A leucine midway along an exposed helix marks the centre of this site, with hydrophobic neighbours above and below it and charged residues on either flank. It belongs to the target, a ribbon-helix-helix CopG domain-containing protein from Gammaproteobacteria.

Target sequence: MLKKNLNTNSKKTSIASITVRVSRNQYTQIINEAEELKMNNSEFYRYLWESYNERKSLMIEINRLEKRLERRIFEIVSAVAELNEQEYLKAKHTYLSKIKKGNK

Starting minibinder, 93 residues: MSIVKLLDDIRDLMEFIKKILKPKKKGDPVSPEEKEELLKRMSKIIRNMHEFKQEIYEKFERPEDREDDDDSEEIRKQIKRLKKILDLFEKIV

This is the structural model for those sequences.
Amino acid sequence: MLKKNLNTNSKKTSIASITVRVSRNQYTQIINEAEELKMNNSEFYRYLWESYNERKSLMIEINRLEKRLERRIFEIVSAVAELNEQEYLKAKHTYLSKIKKGNK
Amino acid sequence: MSIVKLLDDIRDLMEFIKKILKPKKKGDPVSPEEKEELLKRMSKIIRNMHEFKQEIYEKFERPEDREDDDDSEEIRKQIKRLKKILDLFEKIV
Repeated sequence: MLKKNLNTNSKKTSIASITVRVSRNQYTQIINEAEELKMNNSEFYRYLWESYNERKSLMIEINRLEKRLERRIFEIVSAVAELNEQEYLKAKHTYLSKIKKGNK
Repeated sequence: MSIVKLLDDIRDLMEFIKKILKPKKKGDPVSPEEKEELLKRMSKIIRNMHEFKQEIYEKFERPEDREDDDDSEEIRKQIKRLKKILDLFEKIV
């Protein structure tokens, strides 16, 4: 009872529906996969949407963590090595080269 | 998994830093050989982090290779471990 009115006004307009057309083979595959997970179709579609967003969030997060690690490791090494400006710029160049080769 | 290799490389760098700083007195310079080794170890960490990221990207873009039960959960654990280490690094100055 106490929660009855809590978010009623703020969430009333959040209901929507989505319709998609798929091939017969896709439809059969979707039904079989939903049944294996013990979900109805609506639950399965929400699960897929949530899984997609979860993967997207993880990809963004790992990329940000990579940039944080690279920045911090470079700062630590530069400080310990007492790099002057020319050594610093040379180290940045070498670092970008090694990343470029590893990316390929 | 690449995360163990990455964490080992980070630990090895910190141990190397301790090793080169321990015998030095205040104001003693870091030798050119020590600088080169520091940069080499840094590059290895950066490369291994990139490979770890690429392995994660490939797991999400190649569904036929994916074990969908625990893959996301294991990746979250690995990201959490890396975050914890980075948080400690940002406190060290």

That leucine is the target's L69, part of a stripe running from L58 to V80. The binder lays helix 2 along the stripe, supported by helices 1 and 4, and forms salt bridges at the edges. All structures and binding changes here are computed predictions, not measurements. Each variant is made from, and compared with, the working design, meaning the best one so far.

## Variant 1: positions 53 and 76

K53->P with R76->K is predicted to impair binding severely. In the starting design, binder K53 lies against the target's I62 and pairs with its E66, while binder R76 pairs with target E54. The variant cannot be placed reliably on the target. Proline removes a charge and probably distorts helix 2, making it the likelier cause, though neither edit is tested alone. Both are dropped.

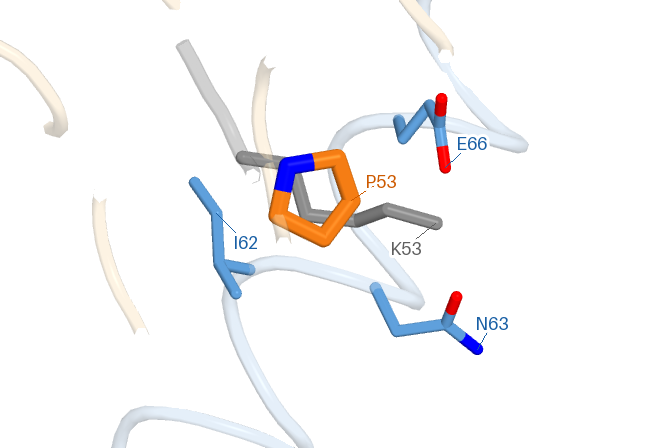
K53->P laid onto the earlier pose, with the old side chain gray, the new one orange, and target I62, N63 and E66 blue. Here and below, any dashes link polar atoms that lie close in one sampled model; the text follows the consensus of the predictions, so the two can differ.

## Variant 2: positions 60 and 72

With F60->L and S72->H, the binder ranks higher. Leucine keeps the phenylalanine's contacts with target R55, L58 and M59. Binder S72 has no consistent partner, whereas histidine just reaches target E54, R55 and L58. An easier fit for leucine, the added reach of histidine, or both could account for the gain. This becomes the working design.

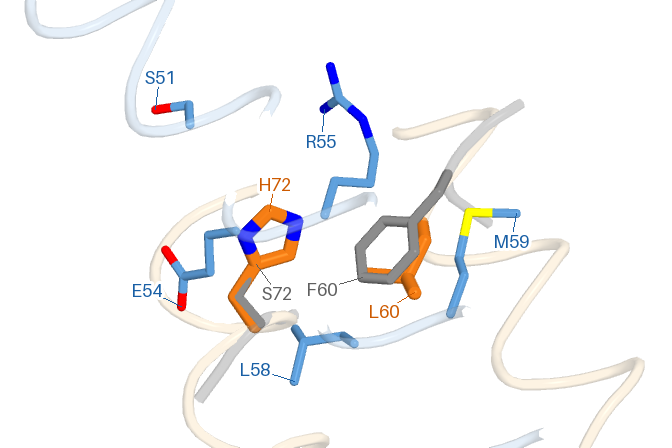
F60->L and S72->H beside target E54, R55, L58 and M59.

## Variant 3: positions 57, 83, 86 and 87

Together, Y57->T, K83->I, L86->D and D87->E are predicted to be neutral. Binder positions 83 and 87 give up salt bridges to target E61 and R68, respectively, and T57 only grazes target M59. The new D86, however, keeps the leucine's neighbours and pairs with target R68 and R72, which may offset those losses. The working design stays as it is.

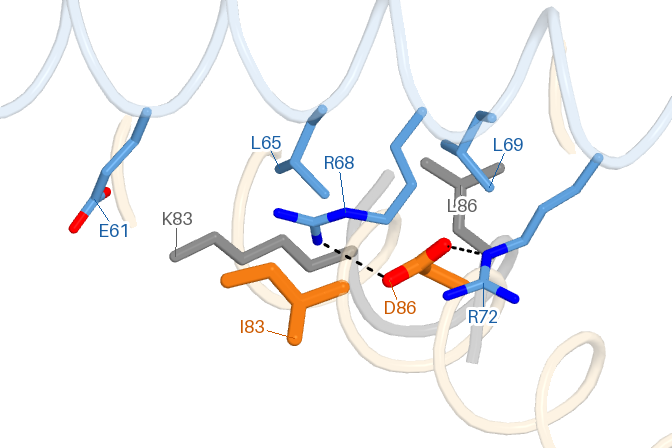
L86->D and K83->I with target E61, L65, R68, L69 and R72.

## Variant 4: positions 60, 75, 82 and 89

The variant carrying L60->K, I75->L, L82->Q and F89->Y ranks far lower. Beforehand, binder L60 covers target L58 and M59, I75 brushes target L58, L82 meets target L65, and F89 rests on target R72 and I73. No dependable complex emerges afterwards. Three edits add charge or polarity where nonpolar groups face the stripe, a plausible cost because polar groups must shed water to be buried. None is kept.

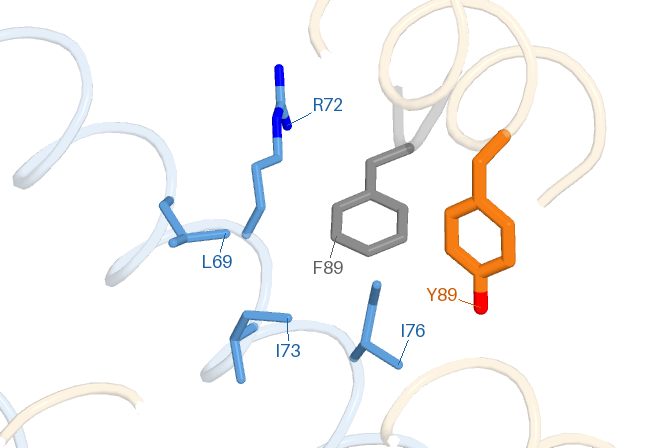
F89->Y superimposed on the earlier pose, near target L69, R72, I73 and I76.

## Variant 5: positions 30, 49, 66 and 79

V30->F, M49->K, R66->V and I79->M are predicted to be strongly deleterious as a set. Binder M49 sits among target I62, E66 and L69; lysine pairs with E66 but leaves I62. Binder position 66 trades a salt bridge to target E36 for contact with L37, while F30 and M79 retain hydrophobic partners. A charge in the middle of the stripe is a reasonable suspect, even with its salt bridge. The set is discarded.

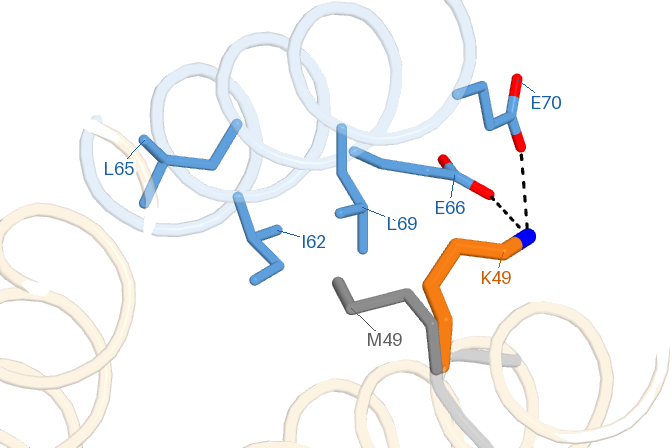
M49->K among target I62, L65, E66, L69 and E70.

## Variant 6: positions 3, 38, 47 and 50

After I3->A, L38->S, R47->M and H50->K, the design is predicted to bind more weakly. Serine is too small to replace the leucine's packing against target V80 and A81, and binder position 50 loses its hydrogen bond to target E66. M47 and K50 both reach target I99, apparently without compensating, and position 3 stays off the interface. The working design is unchanged.

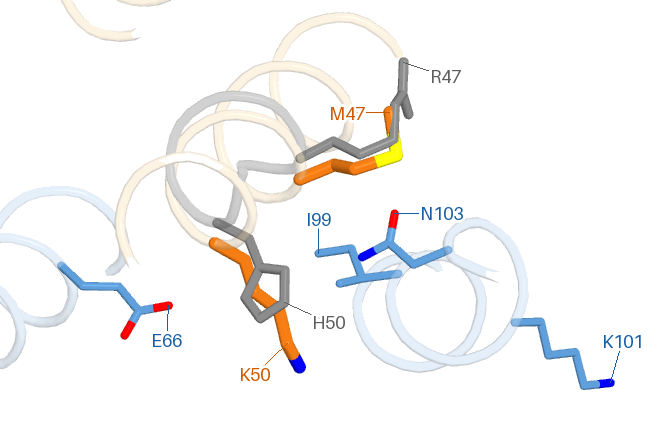
H50->K and R47->M with target E66 and I99.

## Variant 7: positions 4, 10, 42 and 87

Combining V4->E, I10->M, M42->G and D87->A leaves the ranking about level. Binder M42 nestles against target I73, F74, V77 and Y95, a patch glycine hardly reaches, and A87 cannot keep the salt bridge to target R68. Position 10 still meets target L69, and position 4 has no steady partner. New contacts from binder I20 to target V80, and from L39 to target L83 and Y95, may cushion the losses. No edit is carried forward.

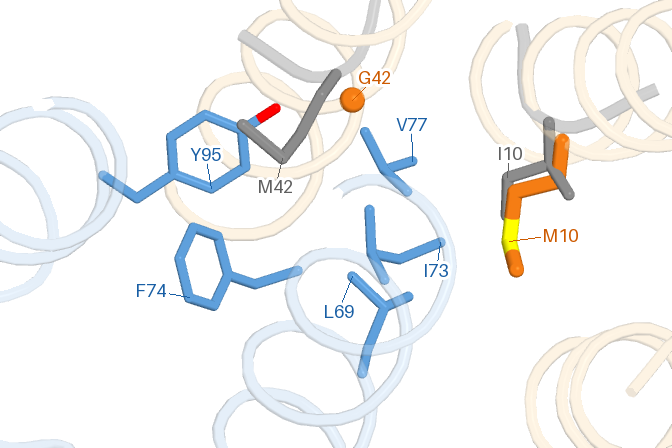
M42->G and I10->M with target L69, I73, F74, V77 and Y95.

## Variant 8: positions 30, 57, 60 and 72

V30->H, Y57->L, L60->E and H72->K are predicted to impair binding greatly. Glutamate at binder position 60 keeps target R55 but loses L58 and M59, and L57 no longer reaches target I62. K72 gains a salt bridge to target E54, and H30 leans on target V80. As with lysine at 60, the result suggests that this end of the stripe needs nonpolar cover, although both charges arrive with other edits. The variant is set aside.

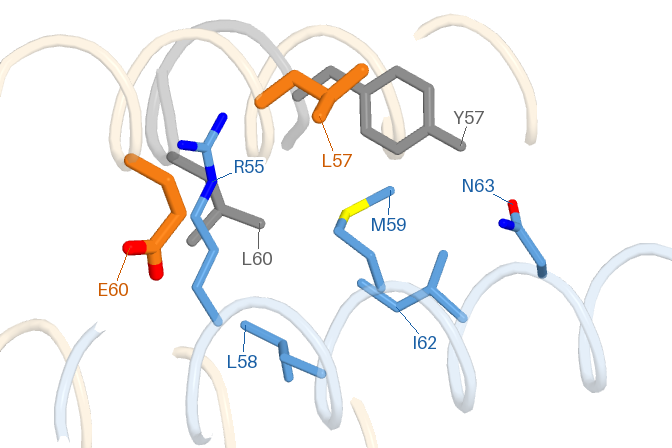
L60->E and Y57->L beside target R55, L58, M59 and I62.

## Variant 9: positions 6 and 30

The pair L6->R and V30->F ranks lower. Binder L6 touches target L69, but arginine finds no lasting partner. F30 settles on target V80, which valine only skims, while binder L13 and I17 lose their contacts along the stripe. Helix 1 seems to loosen, and either edit could be responsible. Neither is retained.

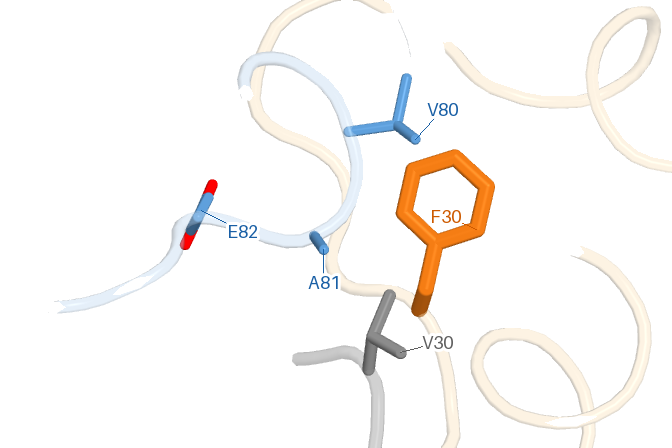
V30->F next to target V80, A81 and E82.

## Variant 10: positions 10, 43, 46 and 89

I10->M, S43->I, I46->L and F89->L are together predicted to be beneficial. Leucine at binder position 46 keeps target E70 and Y95 and adds I73 and F74, while I43 offers target Y95 a larger nonpolar surface than serine does. L89 leaves target I73 but makes a backbone hydrogen bond with R72, and M10 eases away from target L69. Fuller packing around target F74 and Y95 is a plausible explanation, though no edit is isolated. All four enter the working design.

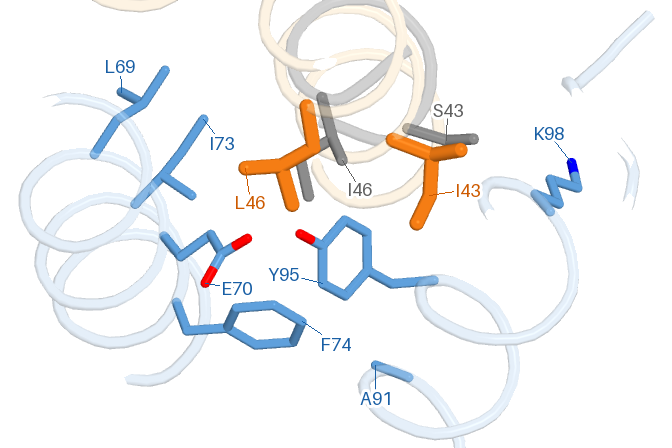
I46->L and S43->I with target E70, I73, F74 and Y95.

## Variant 11: positions 20, 29, 43 and 47

For I20->S, P29->R, I43->V and R47->N, the prediction is weaker binding. Binder position 43 shifts from target Y95 to K98, and position 20 loses its light touch on target V80. R29, like proline, is marginal to target E82, and N47 only brushes target K98 and I99. Reduced hydrophobic cover, notably on the tyrosine, may be the cost. These edits are left behind.

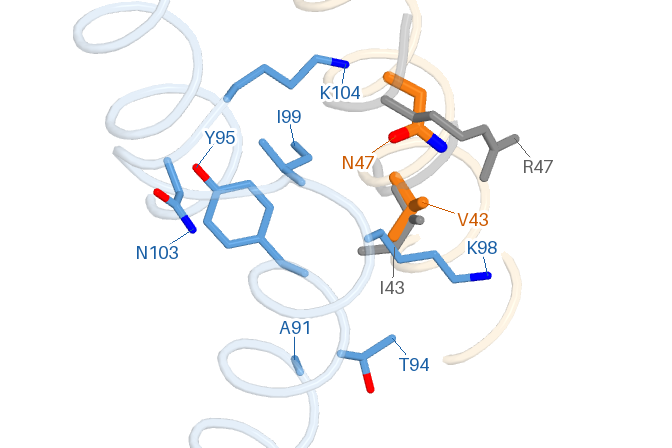
I43->V and R47->N near target Y95, K98 and I99.

## Variant 12: positions 42 and 65

M42->G with D65->N is predicted to be deleterious. Of the methionine's packing on target I73, F74 and V77, only a faint contact with I73 survives. Binder position 65 is off the interface either way, so glycine is the likelier cause. The same edit is tolerated in variant 7, which suggests that its cost depends on the surrounding sequence. The working design keeps M42 and D65.

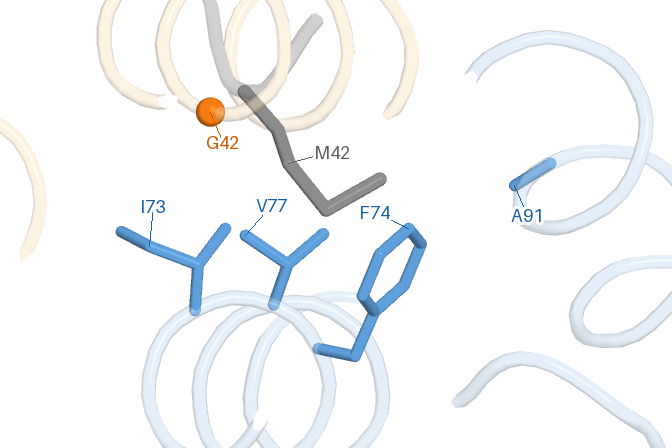
M42->G opposite target I73, F74 and V77.

## Variant 13: positions 57 and 61

Y57->F and E61->N make little difference to predicted binding. Phenylalanine stays on target M59 while losing I62, and binder position 61 remains peripheral, near target R55 and M59. The hydrogen bond from binder H50 to target E66 also disappears, so neither it nor the tyrosine hydroxyl looks essential here. The working design stands.

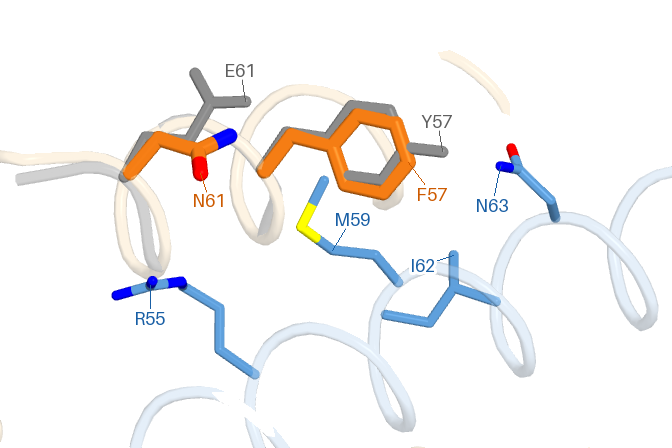
Y57->F and E61->N with target R55, M59, I62 and N63.

## Variant 14: positions 39 and 57

L39->V paired with Y57->F is predicted to be neutral. Valine preserves the leucine's contact with target L83, and phenylalanine covers target M59 and I62 as tyrosine does. Similar chemistry against the same partners is consistent with an unchanged ranking. Neither edit is adopted.

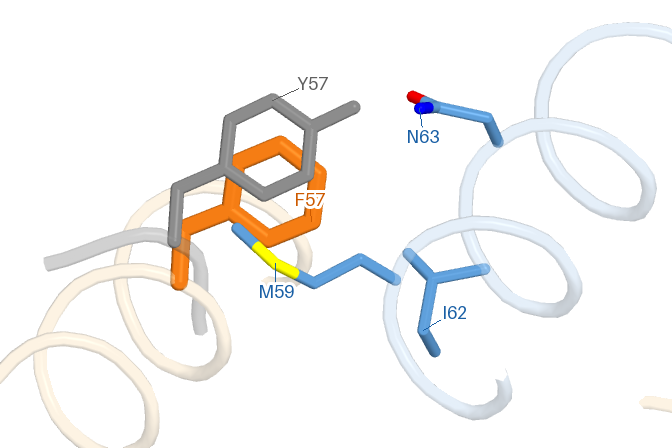
Y57->F beside target M59, I62 and N63.

## Variant 15: positions 47 and 57

With R47->M and Y57->F, the binder ranks about the same. Methionine reaches target Y95 and K98, where arginine has no stable contact, and F57 holds target M59 and I62. Elsewhere, helix 1 gains contacts along the stripe while binder I45 and L46 lose some, so packing appears to be redistributed. The working design is retained.

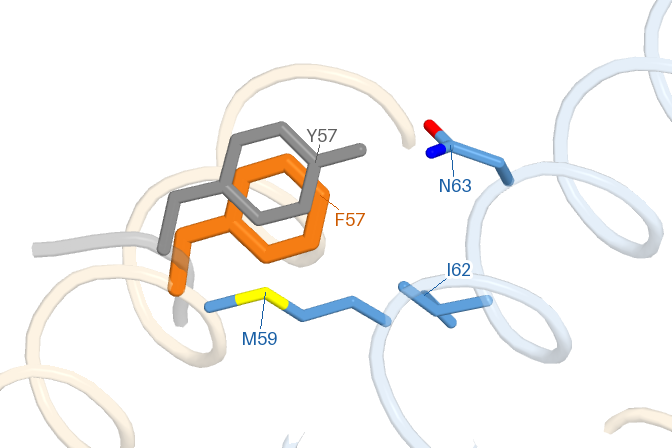
Y57->F with target M59, I62 and N63.

## Variant 16: positions 13, 45, 47 and 60

A binder bearing L13->A, I45->T, R47->L and L60->V is predicted to bind far more weakly. In the working design, L13 meets target I73, I45 meets target L69 and I73, and L60 covers target R55, L58 and M59; R47 has no regular partner. The variant's placement is too uncertain to assign contacts. Trimming three hydrophobic side chains at once probably removes too much packing, and threonine and valine are also modest helix formers. Nothing is kept.

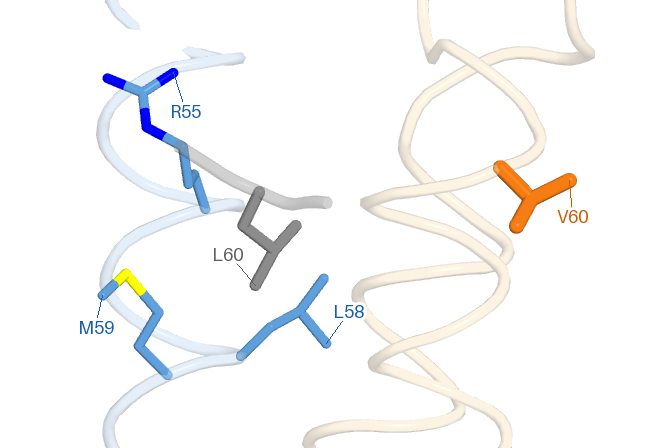
L60->V overlaid on the earlier pose, with target R55, L58 and M59.

## Variant 17: positions 47, 50, 66 and 90

R47->Y, H50->I, R66->W and E90->Y produce a variant that ranks much lower. Before the edits, binder H50 hydrogen-bonds to target E66 and E90 pairs with target R68, while neither binder arginine has a steady contact. Afterwards there is no trustworthy binding geometry. Losing polar partners at the edges may contribute, as may exposing bulky aromatic groups, but the contacts cannot settle this. The edits are rejected.

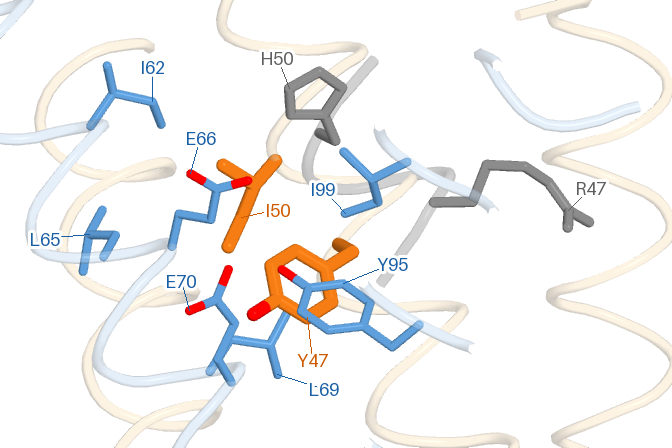
H50->I and R47->Y laid onto the earlier pose, near target E66, E70, Y95 and I99.

## Variant 18: positions 53 and 57

K53->F with Y57->W is predicted to be highly deleterious. Binder K53 normally lies across target I62, hydrogen-bonds to N63 and pairs with E66, while Y57 covers target M59 and I62. The variant has no reliable placement. Phenylalanine cannot supply the lysine's polar interactions, and tryptophan may crowd its site. Both variants that replace K53 fall sharply, which points to that residue without isolating it. Neither edit is taken up.

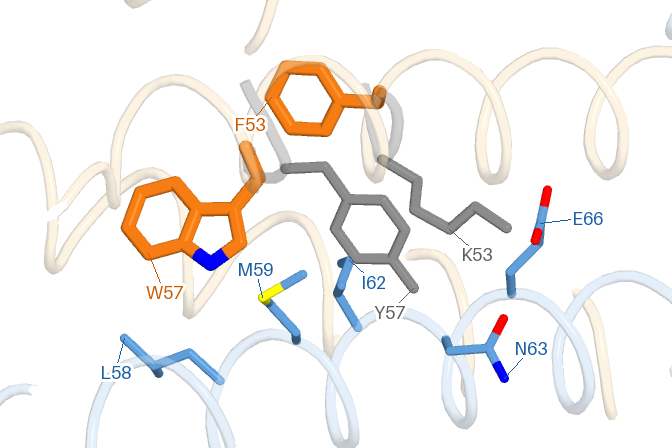
K53->F and Y57->W superimposed on the earlier pose, with target M59, I62, N63 and E66.

## The resulting design and what the target favors

The best design overall is variant 10, which ranks higher than the start and has a confidently predicted interface. It carries F60->L and S72->H from variant 2, plus I10->M, S43->I, I46->L and F89->L.

Final sequence: MSIVKLLDDMRDLMEFIKKILKPKKKGDPVSPEEKEELLKRMIKILRNMHEFKQEIYEKLERPEDREDDDDHEEIRKQIKRLKKILDLLEKIV

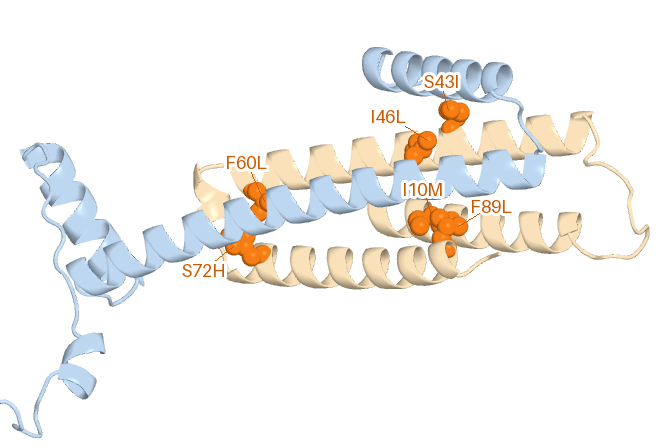
The whole final complex, with the target pale blue, the binder pale orange, and side chains that differ from the start as orange spheres.

The predictions favor continuous nonpolar cover along the target's stripe, supplied mostly by binder helix 2. L38 meets target V80 and A81; M42, I43 and L46 fill the patch formed by target I73, F74, V77 and Y95; I45 and M49 cover target L69; and L60 sits over target L58 and M59, with H72 alongside. Medium-sized hydrophobic side chains suit these helix 2 positions, while position 57 accepts tyrosine or phenylalanine about equally.

At the edges, the predictions favor complementary polar residues, most clearly lysine at binder position 53 facing target E66. Binder H50 faces the same glutamate, and acidic residues on helix 4, including E90, face target R68 and R72. The salt bridges from binder positions 83 and 87 appear more negotiable.

Because every variant combines edits, the cautions are inferences. The predictions argue against proline within helix 2, charges at binder positions 6, 49 and 60, shrinking several hydrophobic contacts together, and replacing polar edge residues with bulky nonpolar ones. A new salt bridge should not be expected to make up for uncovering the stripe.